Changes to a minibinder against SecB

The target is the preprotein translocase subunit SecB from Bradymonadales.

Target sequence: MDNDYLSPIQLIGTSLRELHFKFSEERGSFDLKELDYKLSLQGGVGIDEYDPNEAITTFRVEVEWVEGDGPFELRIEYAAIARQDGSLSREVFEKQCRLSIMSAILSYMRPMISRLMDEAGESFRLPLIDLRQLASSSSQSDDS

Starting binder: RIIFVHMRIDIEFRSDGSYYVVVRIRVYIYDDDGDVEIIEIEFEEEVTVTYNPDDGTEEVRRRVVRRVRVVRERRR

Nothing was measured in a lab, so every structure and outcome here is a computed prediction.

1. The first mutant combined D10->N, E12->D, S15->P and I25->V. In the binder's first strand, D10 had touched target K38 and hydrogen-bonded to S40, while E12 lay against target V66 near the like-charged D36. Binder S15, in the next loop, contacted target E34 and D36, and I25 in the second strand had no consistent partner. Against the starting design, this mutant was predicted to be far worse. It could not be placed reliably on the target, so no single change could be blamed.

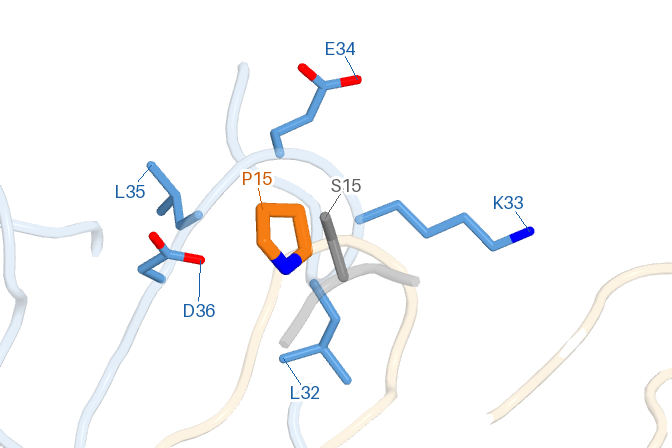
S15->P beside target L32 through D36, with the old side chain in gray, the new one in orange and target residues in blue. Only one of the repeated predictions is pictured each time, with dashes for its possible hydrogen bonds; the text follows the consensus of the predictions, so the two can differ.

2. Next was R8->D, in the first strand. The arginine had hydrogen-bonded to target S40 and rested on Q42, but sat close to the positive K38. The predicted hold on the target got tighter. D8 only grazed target L41 and Q42, and hydrogen bonds from binder R1 and S15 were lost, although binder I2 now touched target E49. Relief of the repulsion with K38 probably outweighed those losses. This became the parent, meaning the best design so far and the base for further changes.

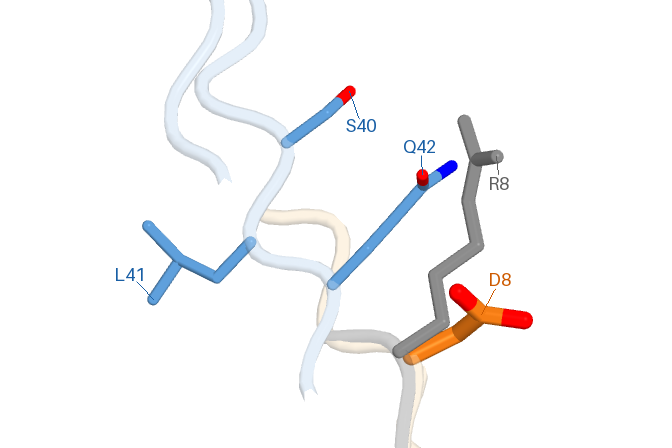
R8->D with target S40, L41 and Q42.

3. F43->L changed a residue in the binder's third strand that lay against target S137 and S138. The model estimated that this diminished binding. Leucine still reached both serines, but binder R67 lost its hydrogen bond to the S137 backbone. A flat ring may cover this stretch better than a smaller, branched side chain.

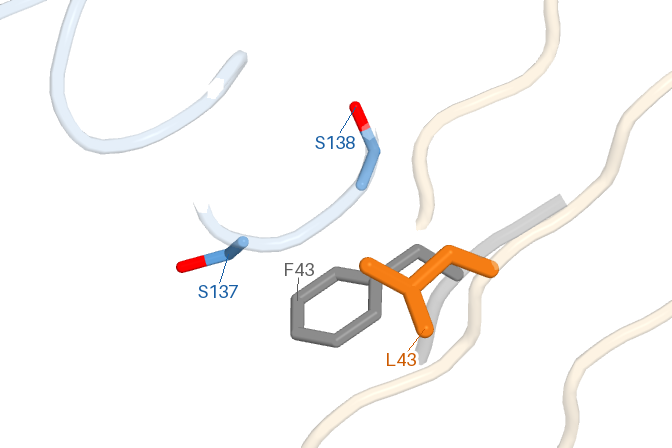
F43->L with target S137 and S138.

4. This mutant paired R1->G with F43->Y. The backbone of the binder's N-terminal R1 had hydrogen-bonded to target R90, and F43 sat on the two target serines. Predicted affinity improved. G1 made backbone hydrogen bonds to both target E49 and R90, and Y43 kept the serine contacts. Removing a positive side chain near R90 may have helped, but the two effects were not separated. Both changes went into the parent.

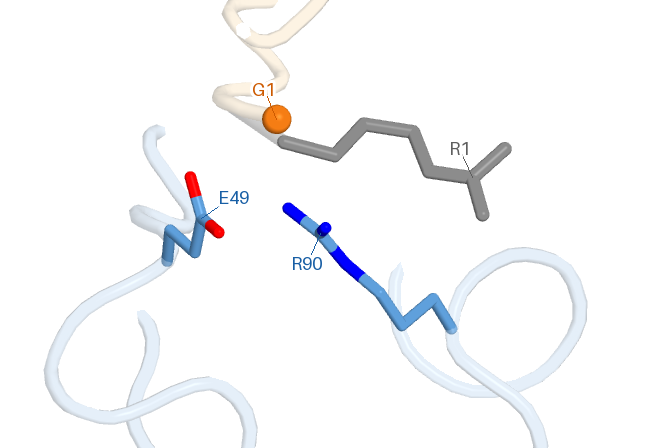
R1->G with target E49 and R90.

5. I3->L came next. Binder I3, early in the first strand, had paired with the backbone of target I47 and leaned on helix residue R90. Compared with the parent, the prediction was worse. L3 lost that pairing and only brushed its surroundings, and binder M7 and I41 lost contact with target M102 and S138. Beta-branched isoleucine favors a strand more than leucine does, and its shape may also suit this spot between the target's strand and helix.

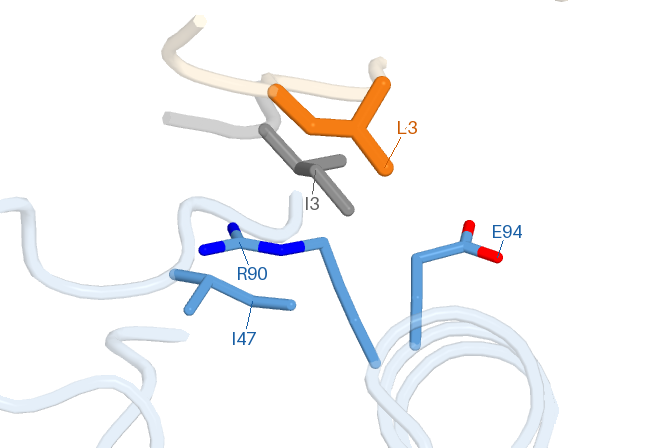
I3->L with target I47, R90 and E94.

6. H6->Y and E12->W were both in the first strand. H6 had only skimmed target G43 and G44, and E12 touched V66. The modelled hold on the target was far looser. Y6 made little contact, while W12 lay against target K38 and V66. Binder R14 came off target D36 and binder R67 lost its bond to S137, though binder S15 regained one to D36. These shifts did not clearly account for so large a drop, or show which ring caused it.

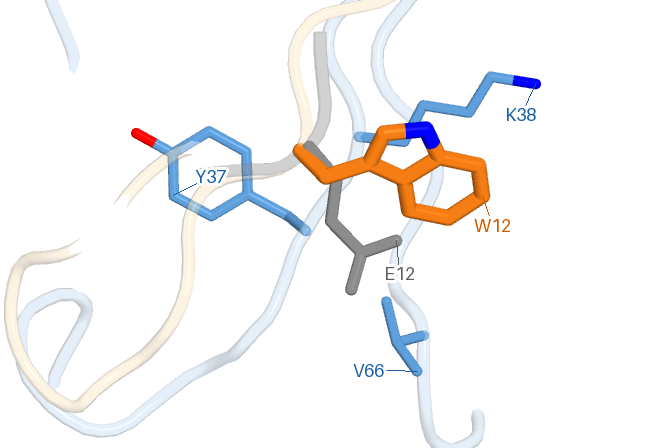
E12->W with target Y37, K38 and V66.

7. Four changes came together: I3->V, D8->Q, I11->L and V23->T. Binder I3 and I11 had paired with the backbones of target I47 and L39, D8 made only light contact, and V23 in the second strand just reached target S138. The model estimated that binding fell sharply. Yet V3 and L11 kept their pairing, Q8 hydrogen-bonded to target S40 and Q42, L11 reached L39, L41 and I129, and T23 touched L134. Binder Y43, however, lost both target serines. That loss, or placing a polar threonine against leucine, may have cost more than the added contacts returned.

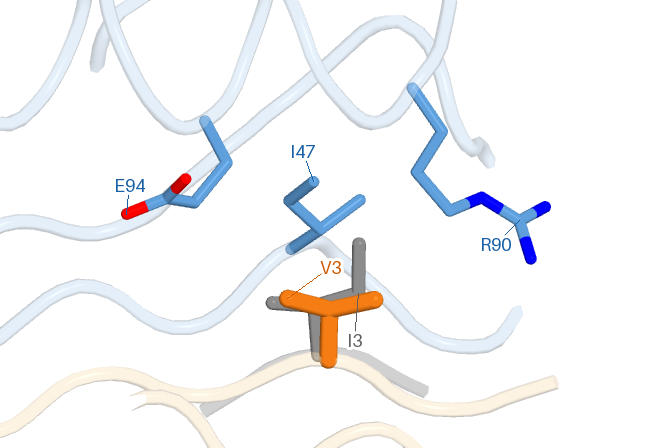
I3->V with target I47, R90 and E94.

8. Y43->L replaced the binder's tyrosine over target S137 and S138. Predicted affinity worsened. L43 kept only a slight touch on S137, and binder R67 lost contact with target Q140. Leucine had now fallen short of both phenylalanine and tyrosine as a lone change, which suggested that this position benefits from an aromatic ring.

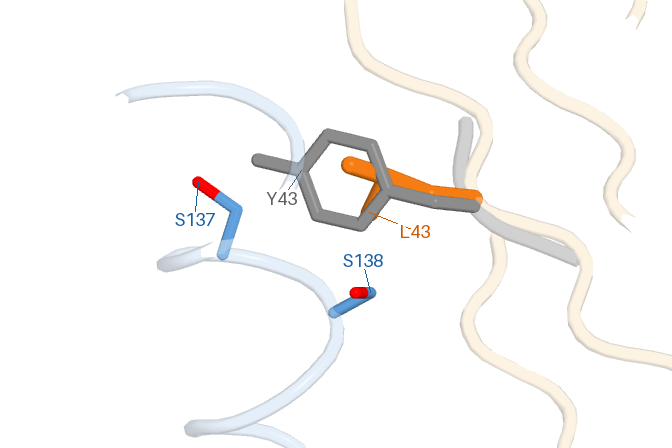
Y43->L with target S137 and S138.

9. This mutant carried G1->M, M7->F, I11->L and F13->R. Binder G1 had bonded to target E49 and R90. M7, I11 and F13 paired with the target's strand, with M7 also touching target M102 and F13 lying on Y37, L39 and P127. The computed result was far worse than the parent, and no dependable bound arrangement emerged. Putting a charge into the hydrophobic patch around position 13 was a plausible cause, but any of the four could have contributed.

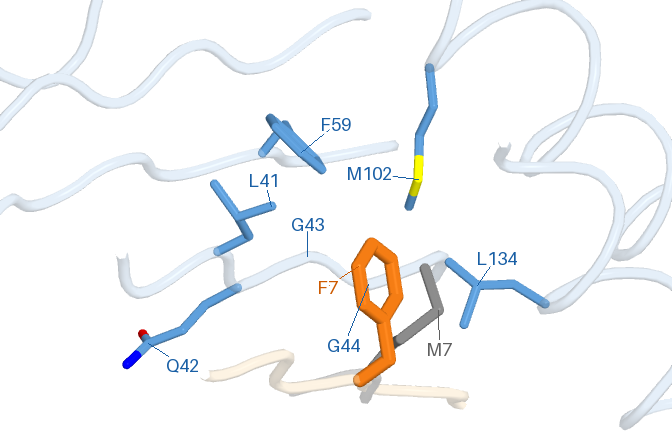
M7->F with target L41 through G44, F59, M102 and L134.

10. D32->S was combined with Y43->F. Binder D32, in a loop, had been near the like-charged target E49, and Y43 covered S137 and S138. The predicted hold was about as tight as before, so the parent stayed. S32 had no lasting target contact, and F43 touched both serines. Unless the two effects cancelled, neither the tyrosine hydroxyl nor the repulsion at position 32 mattered much.

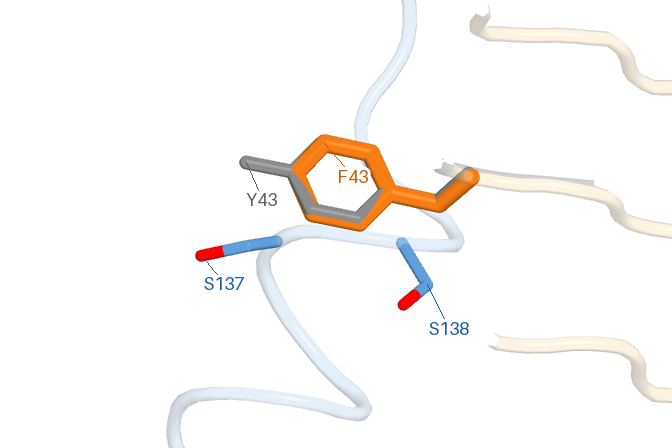
Y43->F with target S137 and S138.

11. G1->D and M7->H replaced the binder glycine bonded to target E49 and R90 and the methionine resting on target M102. The model estimated a large loss of binding. D1 bonded to E49 through its backbone but brought a negative charge next to it. H7 kept its pairing with target G43 and touched R98 instead of M102. Binder I3, I41 and R67 also lost contacts, while F4 and S15 gained some. Charge repulsion and the loss of hydrophobic packing could each have played a part.

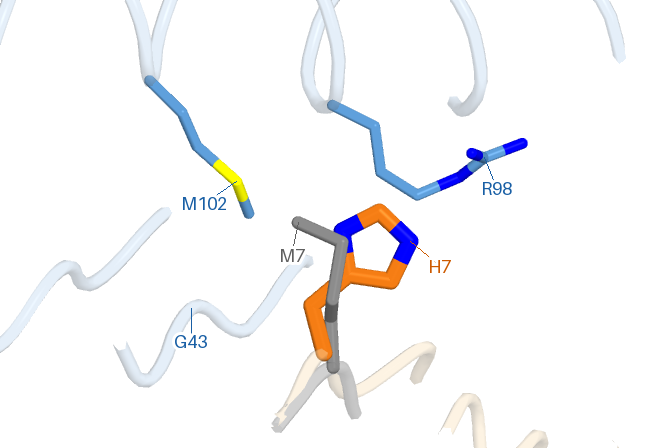
M7->H with target G43, R98 and M102.

12. The next mutant had I3->A, M7->F, F13->V and R69->M. Binder I3 had leaned on target R90, M7 on M102, and F13 on Y37, L39 and P127, while R69 in the fourth strand had no regular partner. Predicted affinity went down. All three first-strand positions kept their backbone pairing, and F7 reached widely, including to target F59, M102 and L134. But A3 lost R90, V13 touched only Y37, and binder G1 and Y43 each lost a contact. M69 stayed clear of the target. The lost packing or crowding by F7 might explain the result, though neither was isolated.

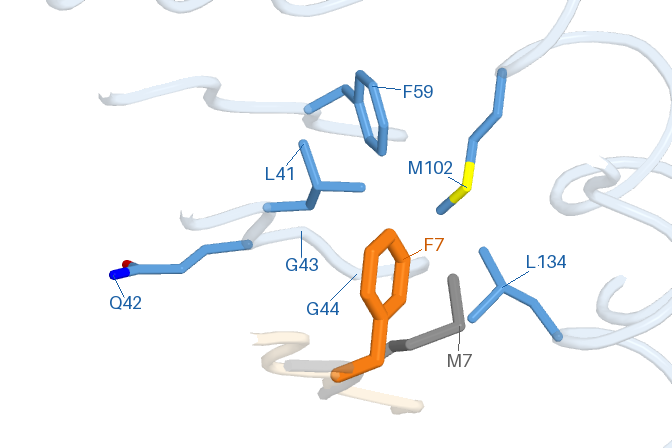
M7->F with target L41 through G44, F59, M102 and L134.

13. M7->Y was tried alone, at the binder position that paired with target G43 and touched M102. It was predicted to be worse than the parent. Y7 kept both contacts and added hydrogen bonds to target E94 and R98, but binder R67 lost its contacts with target S137 and Q140. A rigid ring may fit less easily here than flexible methionine, which would also agree with the earlier mutants carrying phenylalanine or histidine.

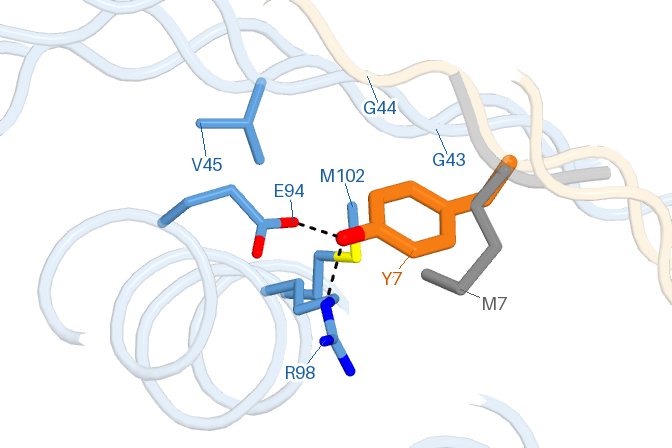
M7->Y with target G43, G44, V45, E94, R98 and M102.

14. This mutant combined V5->T, E12->W, F13->I and S15->P. Binder V5 had paired with target V45 and touched E94, E12 touched V66, F13 covered Y37, L39 and P127, and S15 contacted E34 and D36. The modelled hold on the target tightened. T5 kept the pairing, hydrogen-bonded to target E94 and reached R98. W12 lay on target K38, which now formed a salt bridge with binder D10. I13 kept only Y37, and P15 nestled against the target loop from K33 to D36.

Threonine probably suited its place by keeping valine's branched shape while offering a hydroxyl to the charged helix, but the credit belonged to the set. W12 and P15 had each appeared in a much poorer mutant, so their company evidently mattered. All four changes went into the parent.

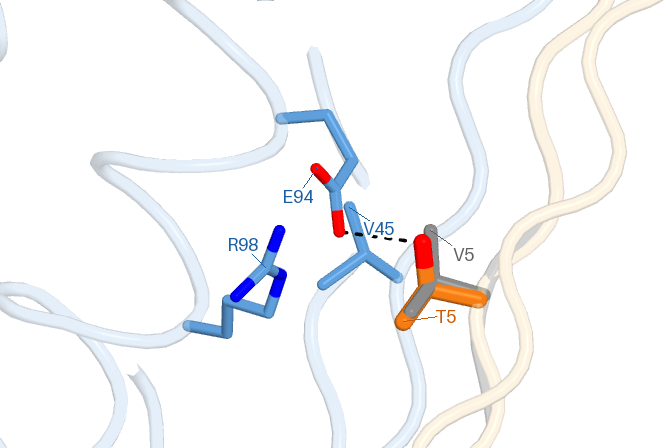
V5->T with target V45, E94 and R98.

15. I3->L was paired with I13->F. Binder I3 now touched target R90, E91 and E94, and I13 touched Y37. The model estimated weaker binding. L3 kept the same contacts and F13 regained target L39 and P127, while binder P15 lost target D36 and binder V27 lost E94. Leucine at position 3 was the likelier cause, given its earlier result alone, but the local contacts did not explain the drop.

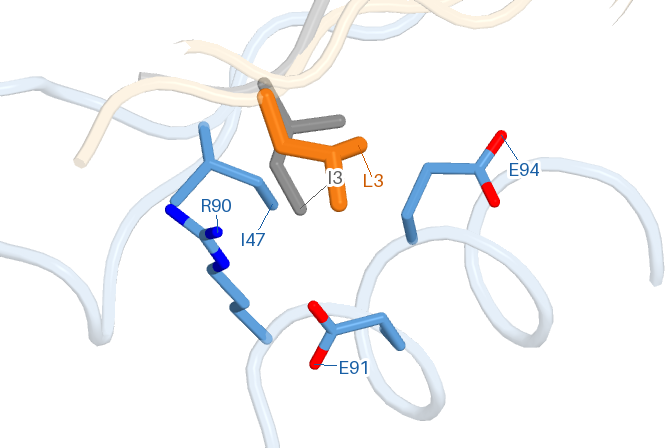
I3->L with target I47, R90, E91 and E94.

16. E58->R and R72->Y were in the binder's fourth strand, where neither old residue had a steady target contact. Predicted affinity was essentially maintained. The new side chains did not engage the target either, which probably explains why even a charge reversal made little difference. The parent was kept.

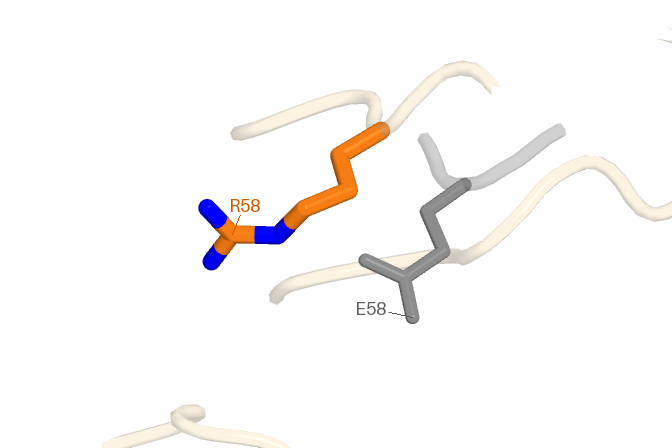
E58->R, with no target residue close enough to draw.

17. D8->S and I11->V both sat in the first strand. Binder D8 had grazed target L41 and Q42, and I11 both paired with and packed against target L39. The prediction came out worse than the parent. S8 made the same light contacts, and V11 kept the backbone pairing but lost the packing. Binder I9 also came off target L134, although I13 gained P127. Valine may have been too short for this hydrophobic patch, and losing a negative charge near target K38 may have added to the cost.

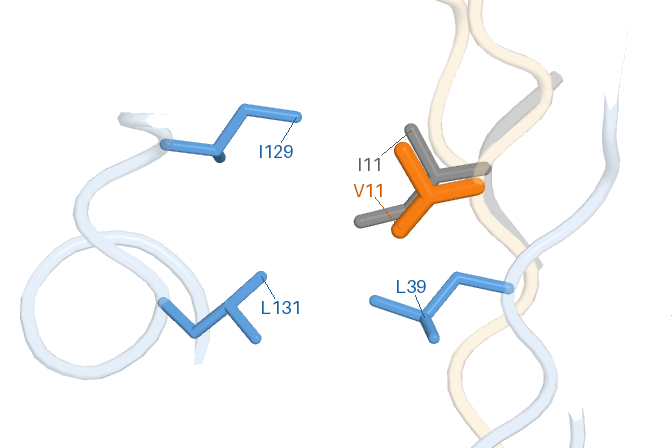
I11->V with target L39, I129 and L131.

The best design overall was mutant 14, predicted to bind far better than the start and with a confidently modelled interface. It carried R1->G, V5->T, R8->D, E12->W, F13->I, S15->P and F43->Y.

Final binder: GIIFTHMDIDIWIRPDGSYYVVVRIRVYIYDDDGDVEIIEIEYEEEVTVTYNPDDGTEEVRRRVVRRVRVVRERRR

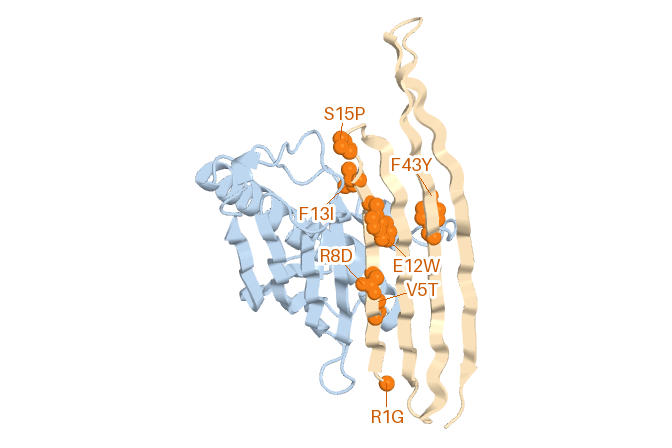
The final complex, with the target in pale blue, the binder in pale orange and the side chains that differ from the start as orange spheres.

For this target, the predictions favor a binder strand running antiparallel to target Y37 through I47, with backbone pairing at binder positions 3, 5, 7, 9, 11 and 13. They favor isoleucine at 3 against the target's R90 helix, flexible methionine at 7 against M102, and an aromatic ring at 43 over S137 and S138. The best design also had isoleucines at 9 and 11 on target L41, L134 and L39, and a hydrophobic residue at 13 on Y37. Near target K38, aspartate was preferred to arginine at binder position 8, and binder D10 supplied a salt bridge. Binder G1, T5, W12 and P15 were favored only as parts of combinations.

The predictions argue against leucine at 3 or 43 and tyrosine at 7. Less certainly, they disfavor other rings at 7, a shorter side chain at 11, and like charges beside target K38, E49 or R90. Extra contacts alone were a poor guide, since several mutants gained them at the changed position, lost others elsewhere and were predicted to bind less well.